Client: What is the target?

Consultant: A cupin type-2 domain-containing protein from Vibrio, possibly just one domain of it. The site consists of beta strands and their adjoining loops.

Client: Here is the target sequence: MFFSQKNEQWQFVEPGIERCIMNWNDELMAVKVRFSHLAVGVAHKHSLHTQLSYVLAGRFEAQLGDRTCVLETGDSFLAAKECIHGVIALAEGSVLLDVFTPVRSDFLA

And the starting design, a 72-residue minibinder: PYLTDEDIREMYRLMREGKFDEAMKLLFKKIAEYAAPRPPGTGAGVVPPEIRRMIETILRYRRRYLRRKAAA

This is the structural model for those sequences.
């Protein structure tokens, strides 16, 4: 299954946050999320999902569990089930690639 | 207000002690409380000016602190 950047459809999530659903099946889902400067992905946890987040562009302050770290383009974090995670975009147009297992079916409604 | 006087005093105390990760964690917690009426996982987006200013403050103080340590 291929996904082309030319087929990207960006969905409004909140002021300063947009989402683009890429490839998915029942086991895995890839999503891009882009942020305005200092827009916040609220710290939260998932009971059903493991999440890998990779910085495709820009910079983020990230919380993972009881630690925080600045992530540059090319860095990543892995949030296991029940692990608190959140981000603050430190540059305009910062982008995360989020990969979930299993699928985030709530994104497909 | 989203940050009480006690919250602000605690963040400055942590910063004075060089505990910037703890200050940032507390700020993440306060942001989550601000966003609590929203569905989980939807993000907070643009935060109120009060919270935005505290983010900028922590980032500025941390840069200053790290420059001093690098110069020592």
């Amino acid at each position: 299954m291929f996904f082309s950047q030319k087929n990207e459809q960006w969905q409004f999530v909140e002021p300063g946050i947009e989402r683009c659903i890429m490839n998915w099946n029942d086991e895995l889902m890839a999503v891009k999320v882009r942020f305005s400067h200092l827009a916040v992905g609220v710290a939260h946890k998932h009971s059903l999902h493991t999440q890998l987040s990779y910085v495709l562009a820009g910079r983020f302050e990230a919380q993972l569990g009881d630690r925080t770290c600045v992530l540059e383009t090319g860095d990543s974090f892995l949030a296991a089930k029940e692990c608190i995670h959140g981000v603050i975009a430190l540059a305009e147009g910062s982008v995360l690639l989020d990969v979930f297992t299993p699928v985030r079916s709530d994104f497909l409604a | 207000p989203y940050l009480t006087d006690e919250d602000i005093r605690e963040m400055y105390r942590l910063m004075r002690e060089g505990k910037f990760d703890e200050a940032m964690k507390l700020l993440f917690k306060k942001i989550a409380e601000y966003a609590a009426p929203r569905p989980p996982g939807t993000g907070a987006g643009v935060v109120p000016p009060e919270i935005r200013r505290m983010i900028e403050t922590i980032l500025r103080y941390r840069r200053r602190y790290l420059r001093r340590k690098a110069a020592a």

Consultant: Everything I say about structures and binding rests on computational predictions, not measurements. Each step is compared with the template, meaning the best design so far.

Client: What is the expected affinity change for the binder swap F28I?

Consultant: A large decrease. Phe28, in helix 2, lies across the target's Glu61, Ala62, Gln63, Thr68, Gly86, Val87 and Ile88. Isoleucine reaches only Gln63, probably because its short, branched shape cannot cover that strand surface.

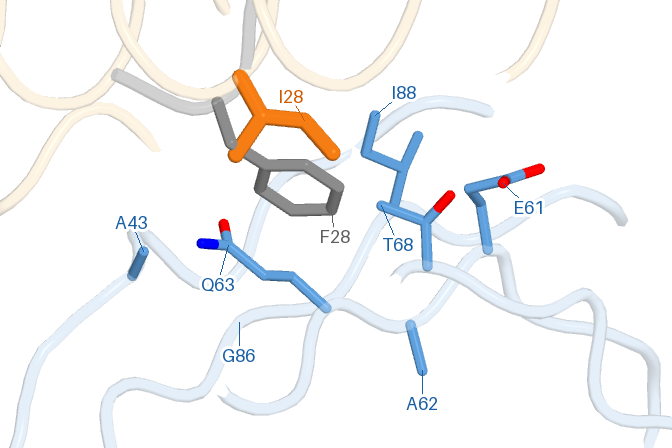
F28I near target Glu61, Gln63 and Ile88, with the old side chain gray, the new one orange and target residues blue. Throughout, dashed lines are the polar contacts of just the one model drawn; the text counts only contacts that most of the models share.

Client: Does R62L retain less predicted affinity than the template?

Consultant: Yes, far less. Arg62, in helix 3, forms a salt bridge with the target's Glu61. Uncharged leucine cannot, which may be why no reliable binding pose emerges.

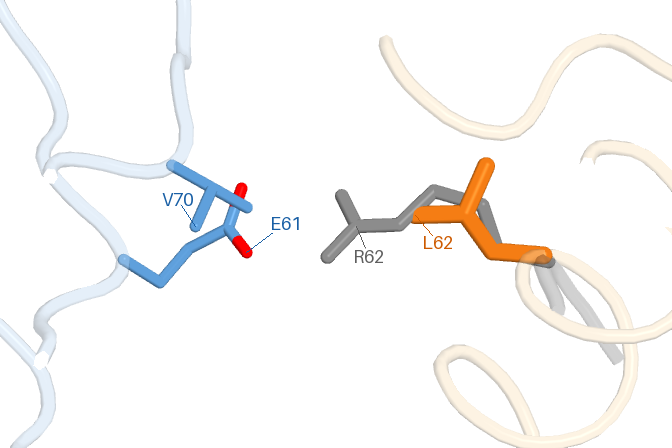
R62L laid onto the earlier design's pose, with target Glu61 and Val70.

Client: What is the modelled net effect of F28Q on binding?

Consultant: A large loss. Of the ring's partners, glutamine keeps only Ile88, and the binder's Met24 slips off target Thr68. A flexible polar chain seems a poor substitute for a broad nonpolar face.

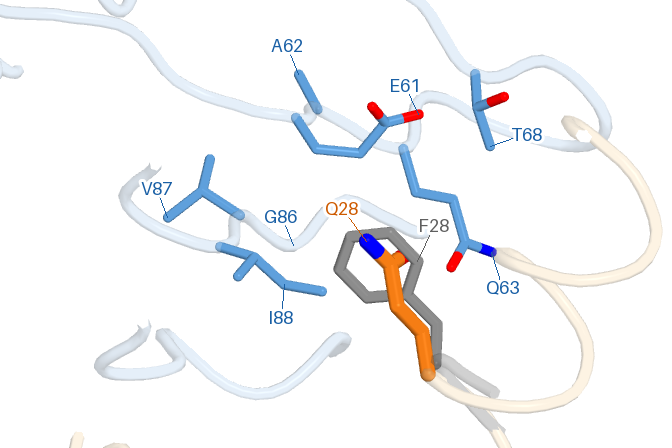
F28Q with target Glu61, Gln63 and Ile88.

Client: What affinity change is expected for E56D?

Consultant: A decrease. Glu56, in helix 3, rests against the target's Leu38, which aspartate only grazes. The charge is unchanged, so reach is the likely issue.

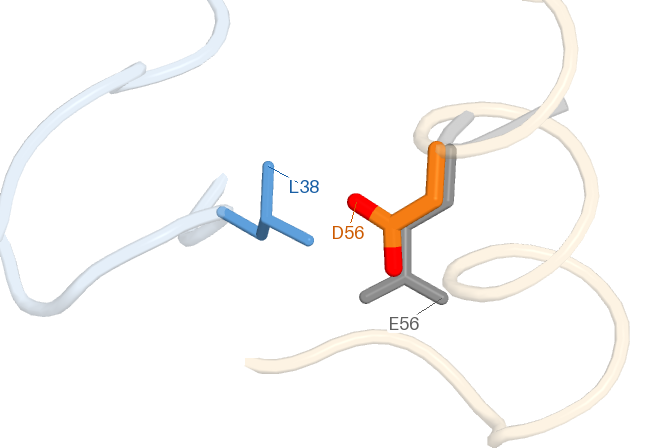
E56D with target Leu38.

Client: Is F28L predicted to keep less affinity than the template?

Consultant: Yes, much less. Leucine touches the target's Gln63 and Ile88 but leaves the rest of the ring's patch. Being hydrophobic is apparently not enough.

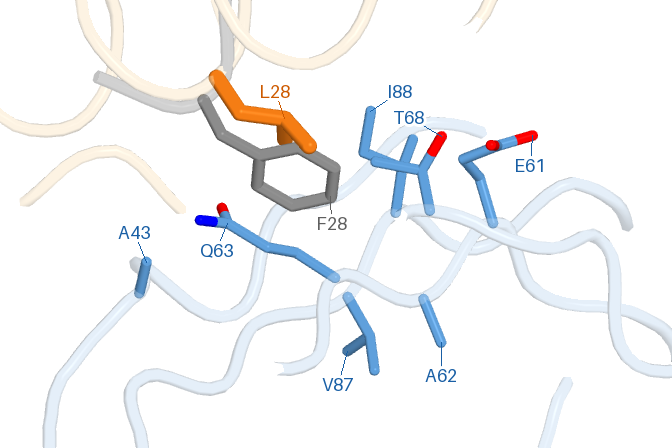
F28L with target Gln63, Thr68 and Ile88.

Client: What does M24Q do to computed binding overall?

Consultant: It brings a large loss. Met24, in helix 2, nestles against the target's Glu61 and Thr68. With glutamine the placement becomes uncertain. The lengths are similar, so this spot may need a nonpolar side chain.

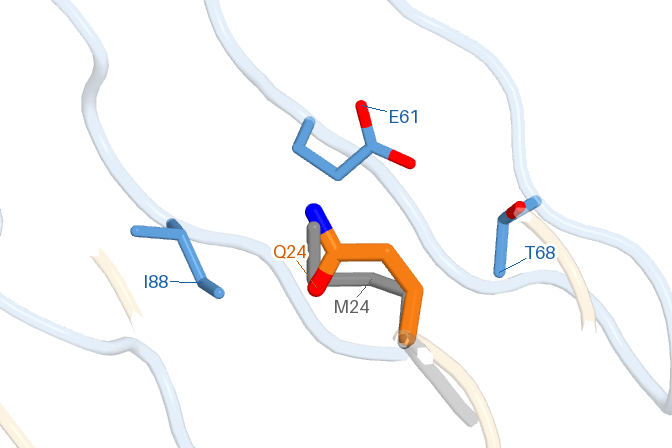
M24Q with target Glu61, Thr68 and Ile88.

Client: How is affinity expected to change with D21E?

Consultant: It increases. Asp21, in helix 2, only brushes the target's Thr68. Glutamate packs against Arg67 and Thr68, forms a salt bridge with Arg67 and hydrogen-bonds to the Thr68 backbone. The extra methylene presumably brings the charge within reach. This variant becomes the template.

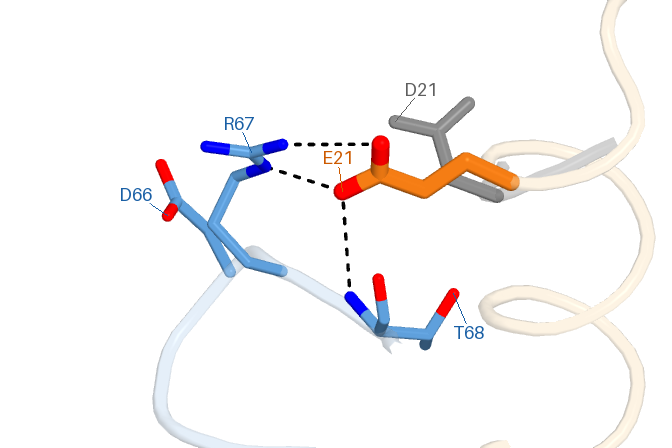
D21E with target Asp66, Arg67 and Thr68.

Client: Does A32V+R52G hold less predicted affinity than that template?

Consultant: Yes, far less, and it has no dependable pose. Ala32, in helix 2, lightly touches the target's Val42 and Ala43, while Arg52, in helix 3, leans on Leu38. Valine might crowd the interface, and glycine removes a side chain and may loosen the helix. Either could be responsible.

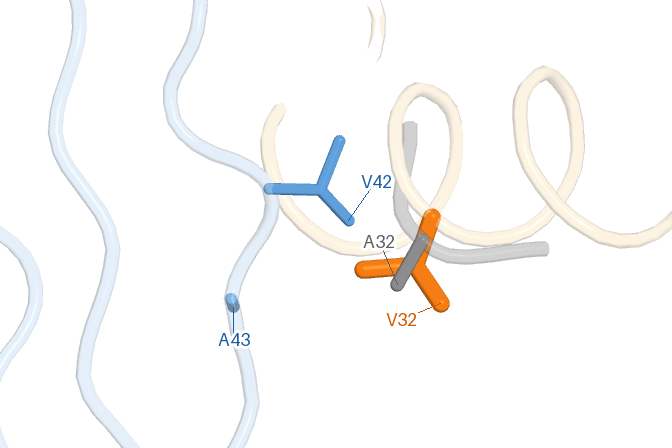
A32V with target Val42 and Ala43.

Client: What is the predicted net effect of G41I+E56Y?

Consultant: A loss in binding. The binder's loop residue Gly41 skims target Val13, and Glu56 meets Leu38. Neither larger replacement finds a lasting contact, though their separate effects are unknown.

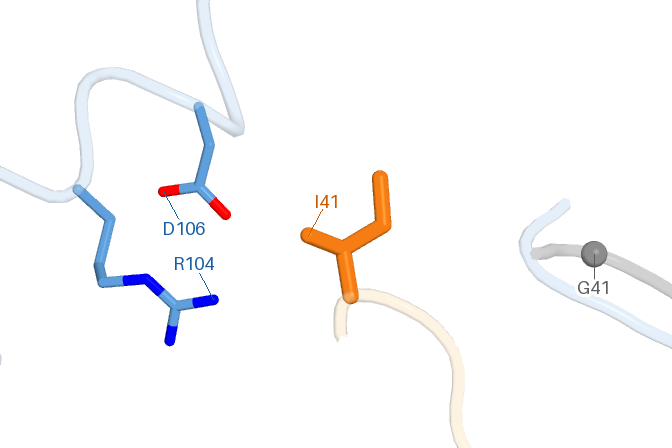
G41I with target Arg104 and Asp106, the old binder laid onto the new pose.

Client: What is the expected affinity change for G43N+G45Q?

Consultant: A decrease. In the binder's loop, Gly43 lies just beside target Glu14, and Gly45 makes backbone hydrogen bonds with Glu14 and Val40. Asn43 has no stable contact, and Gln45 loses those bonds, merely grazing Pro15. The loop may need glycine's flexibility at one or both positions.

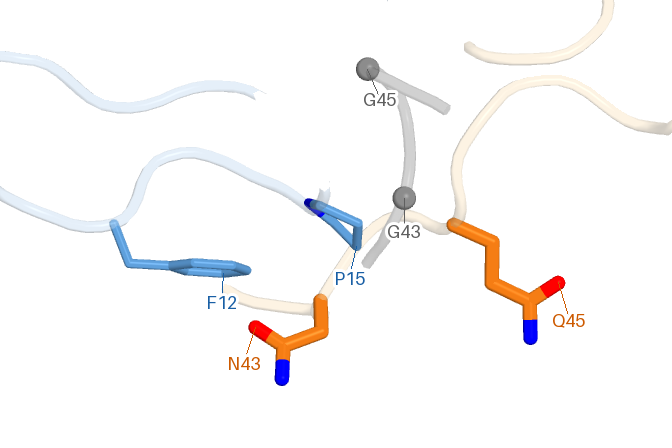
G43N+G45Q with target Phe12 and Pro15, the old binder laid onto the new pose.

Client: Does F28M retain less modelled affinity than the template?

Consultant: Yes, much less. Methionine keeps the target's Gln63, Gly86, Val87 and Ile88 but gives up Glu61, Ala62 and Thr68. Like the other replacements here, it covers only part of the patch, suggesting that the ring's breadth matters.

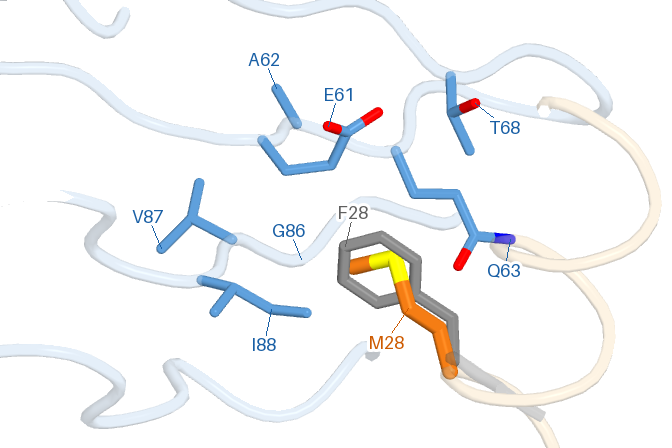
F28M with target Glu61, Gln63, Val87 and Ile88.

Client: What net effect on binding is computed for R52W?

Consultant: A large loss. Arg52 lies against the target's Leu38, whereas the tryptophan variant cannot be placed with confidence. A rigid, bulky ring may not fit where a flexible chain does.

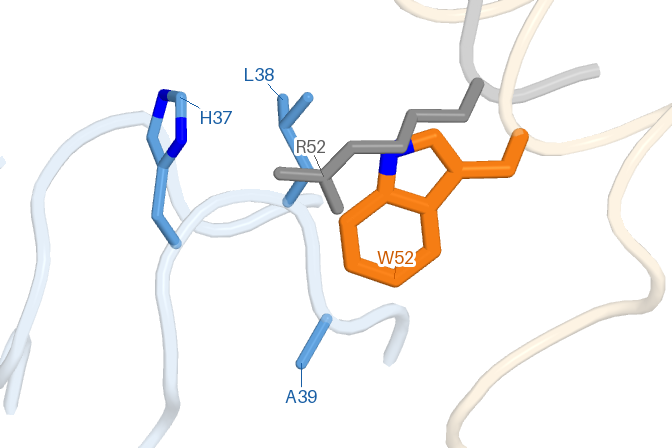
R52W with target His37, Leu38 and Ala39.

Client: And the expected affinity change for R52E?

Consultant: A decrease. Glutamate still packs against target Leu38, so that contact does not explain it. The reversed charge may matter, and the binder's Ala44 and Gly45 also lose backbone hydrogen bonds to target Glu14.

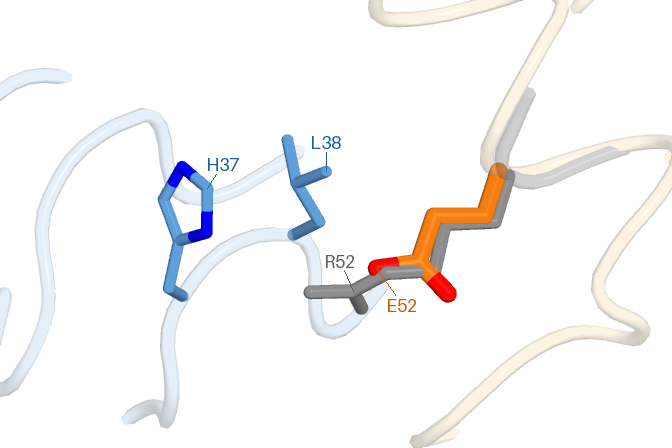
R52E with target His37 and Leu38.

Client: Is K25L+V46I predicted to retain less affinity than the template?

Consultant: No, it holds more. Lys25, in helix 2, touches the target's Asp66 and Thr68 and hydrogen-bonds to the Asp66 backbone. Leucine gives up that bond but extends the packing to Gln63 and Arg67. In the loop, Val46 rests on target Pro15; isoleucine also reaches Gly16 and makes a backbone hydrogen bond with Pro15.

Broader nonpolar contact plausibly outweighs the lost bonds, which again include those from Ala44 and Gly45 to Glu14. Neither swap can be credited alone, and both join D21E in the template.

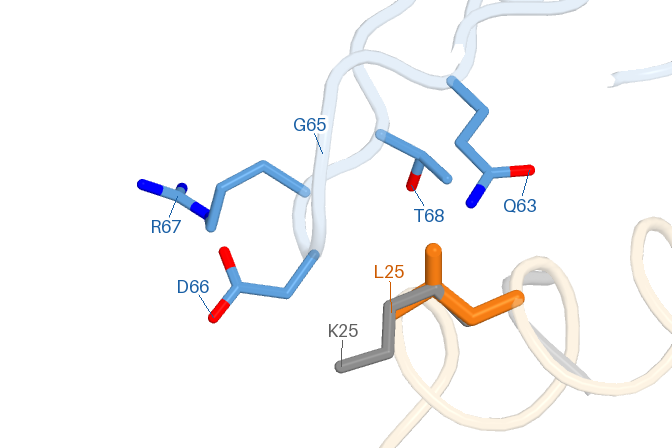
K25L with target Gln63, Asp66, Arg67 and Thr68.

Client: What is the modelled net effect of E21Y+R62I?

Consultant: A large loss, with no trustworthy pose. The swaps remove the charges that pair with the target's Arg67 and Glu61. That fits the R62L result, but tyrosine's share is unknown.

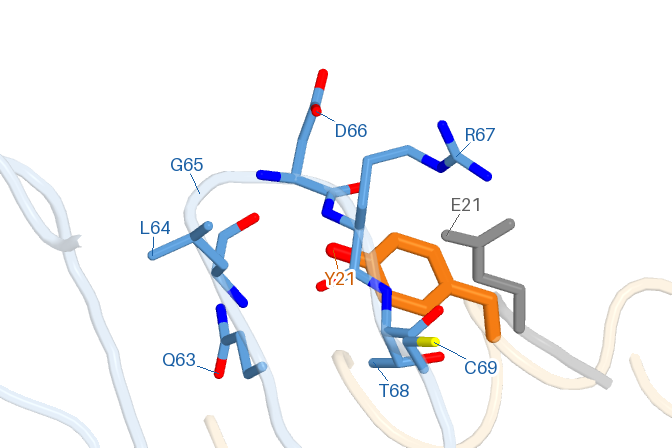
E21Y laid onto the earlier design's pose, with target Asp66, Arg67 and Thr68.

Client: What affinity change is expected from R52K+E56R?

Consultant: A decrease. Both positions still touch the target's Leu38, but lysine lacks the hydrogen bonds that Arg52 makes to His37 in this template. The binder's loop also loses Arg38's salt bridge to Glu14 and backbone bonds from Ala44 and Ile46. Either swap could be the cause.

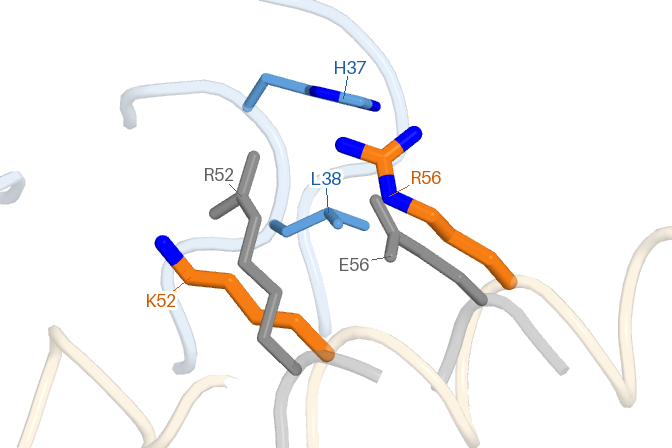
R52K+E56R with target His37 and Leu38.

Client: Does T4S keep less predicted affinity than the template?

Consultant: No, about the same, so the template stands. Position 4 lies in a loop where neither threonine nor serine engages the target consistently. The Arg38 salt bridge and Ala44's bond to target Val40 drop out here too, so their loss alone need not be costly.

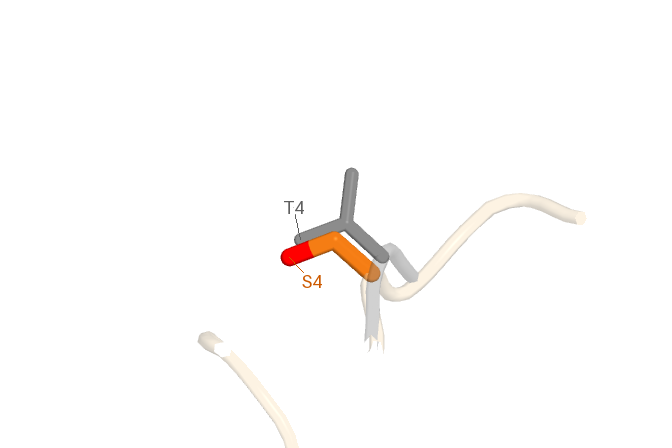
T4S, with no target residue close enough to be drawn.

Client: Which design is best overall?

Consultant: The one carrying D21E+K25L+V46I. It is predicted to bind far better than the start, with a confidently modelled interface.

Its sequence is: PYLTDEDIREMYRLMREGKFEEAMLLLFKKIAEYAAPRPPGTGAGIVPPEIRRMIETILRYRRRYLRRKAAA

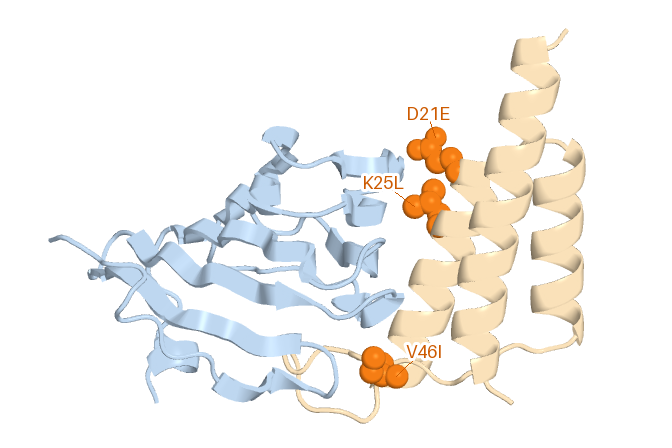
The whole final complex, target pale blue and binder pale orange, with side chains that differ from the start as orange spheres.

Client: What does this target want from a binder?

Consultant: In helix 2, the predictions favor phenylalanine at 28, spanning the target's strands from Glu61 to Ile88, nonpolar methionine at 24, and a glutamate at 21 long enough to reach Arg67. Leucine at 25 and isoleucine at loop position 46 are favored as a pair.

In helix 3, they favor Arg62 opposite target Glu61, Arg52 beside His37 and Leu38, and Glu56 against Leu38. The binder's Ile31, Ala35, Val47, Ile55 and Leu59 add nonpolar packing, though no step tests them. The loop's glycines seem best kept, particularly Gly45, whose backbone pairs with target Val40, but that evidence comes from combined swaps.

The predictions argue against trading the ring at 28 for a smaller side chain, making 24 polar, shortening 56, removing the charge at 62, or putting a bulky ring or an acid at 52.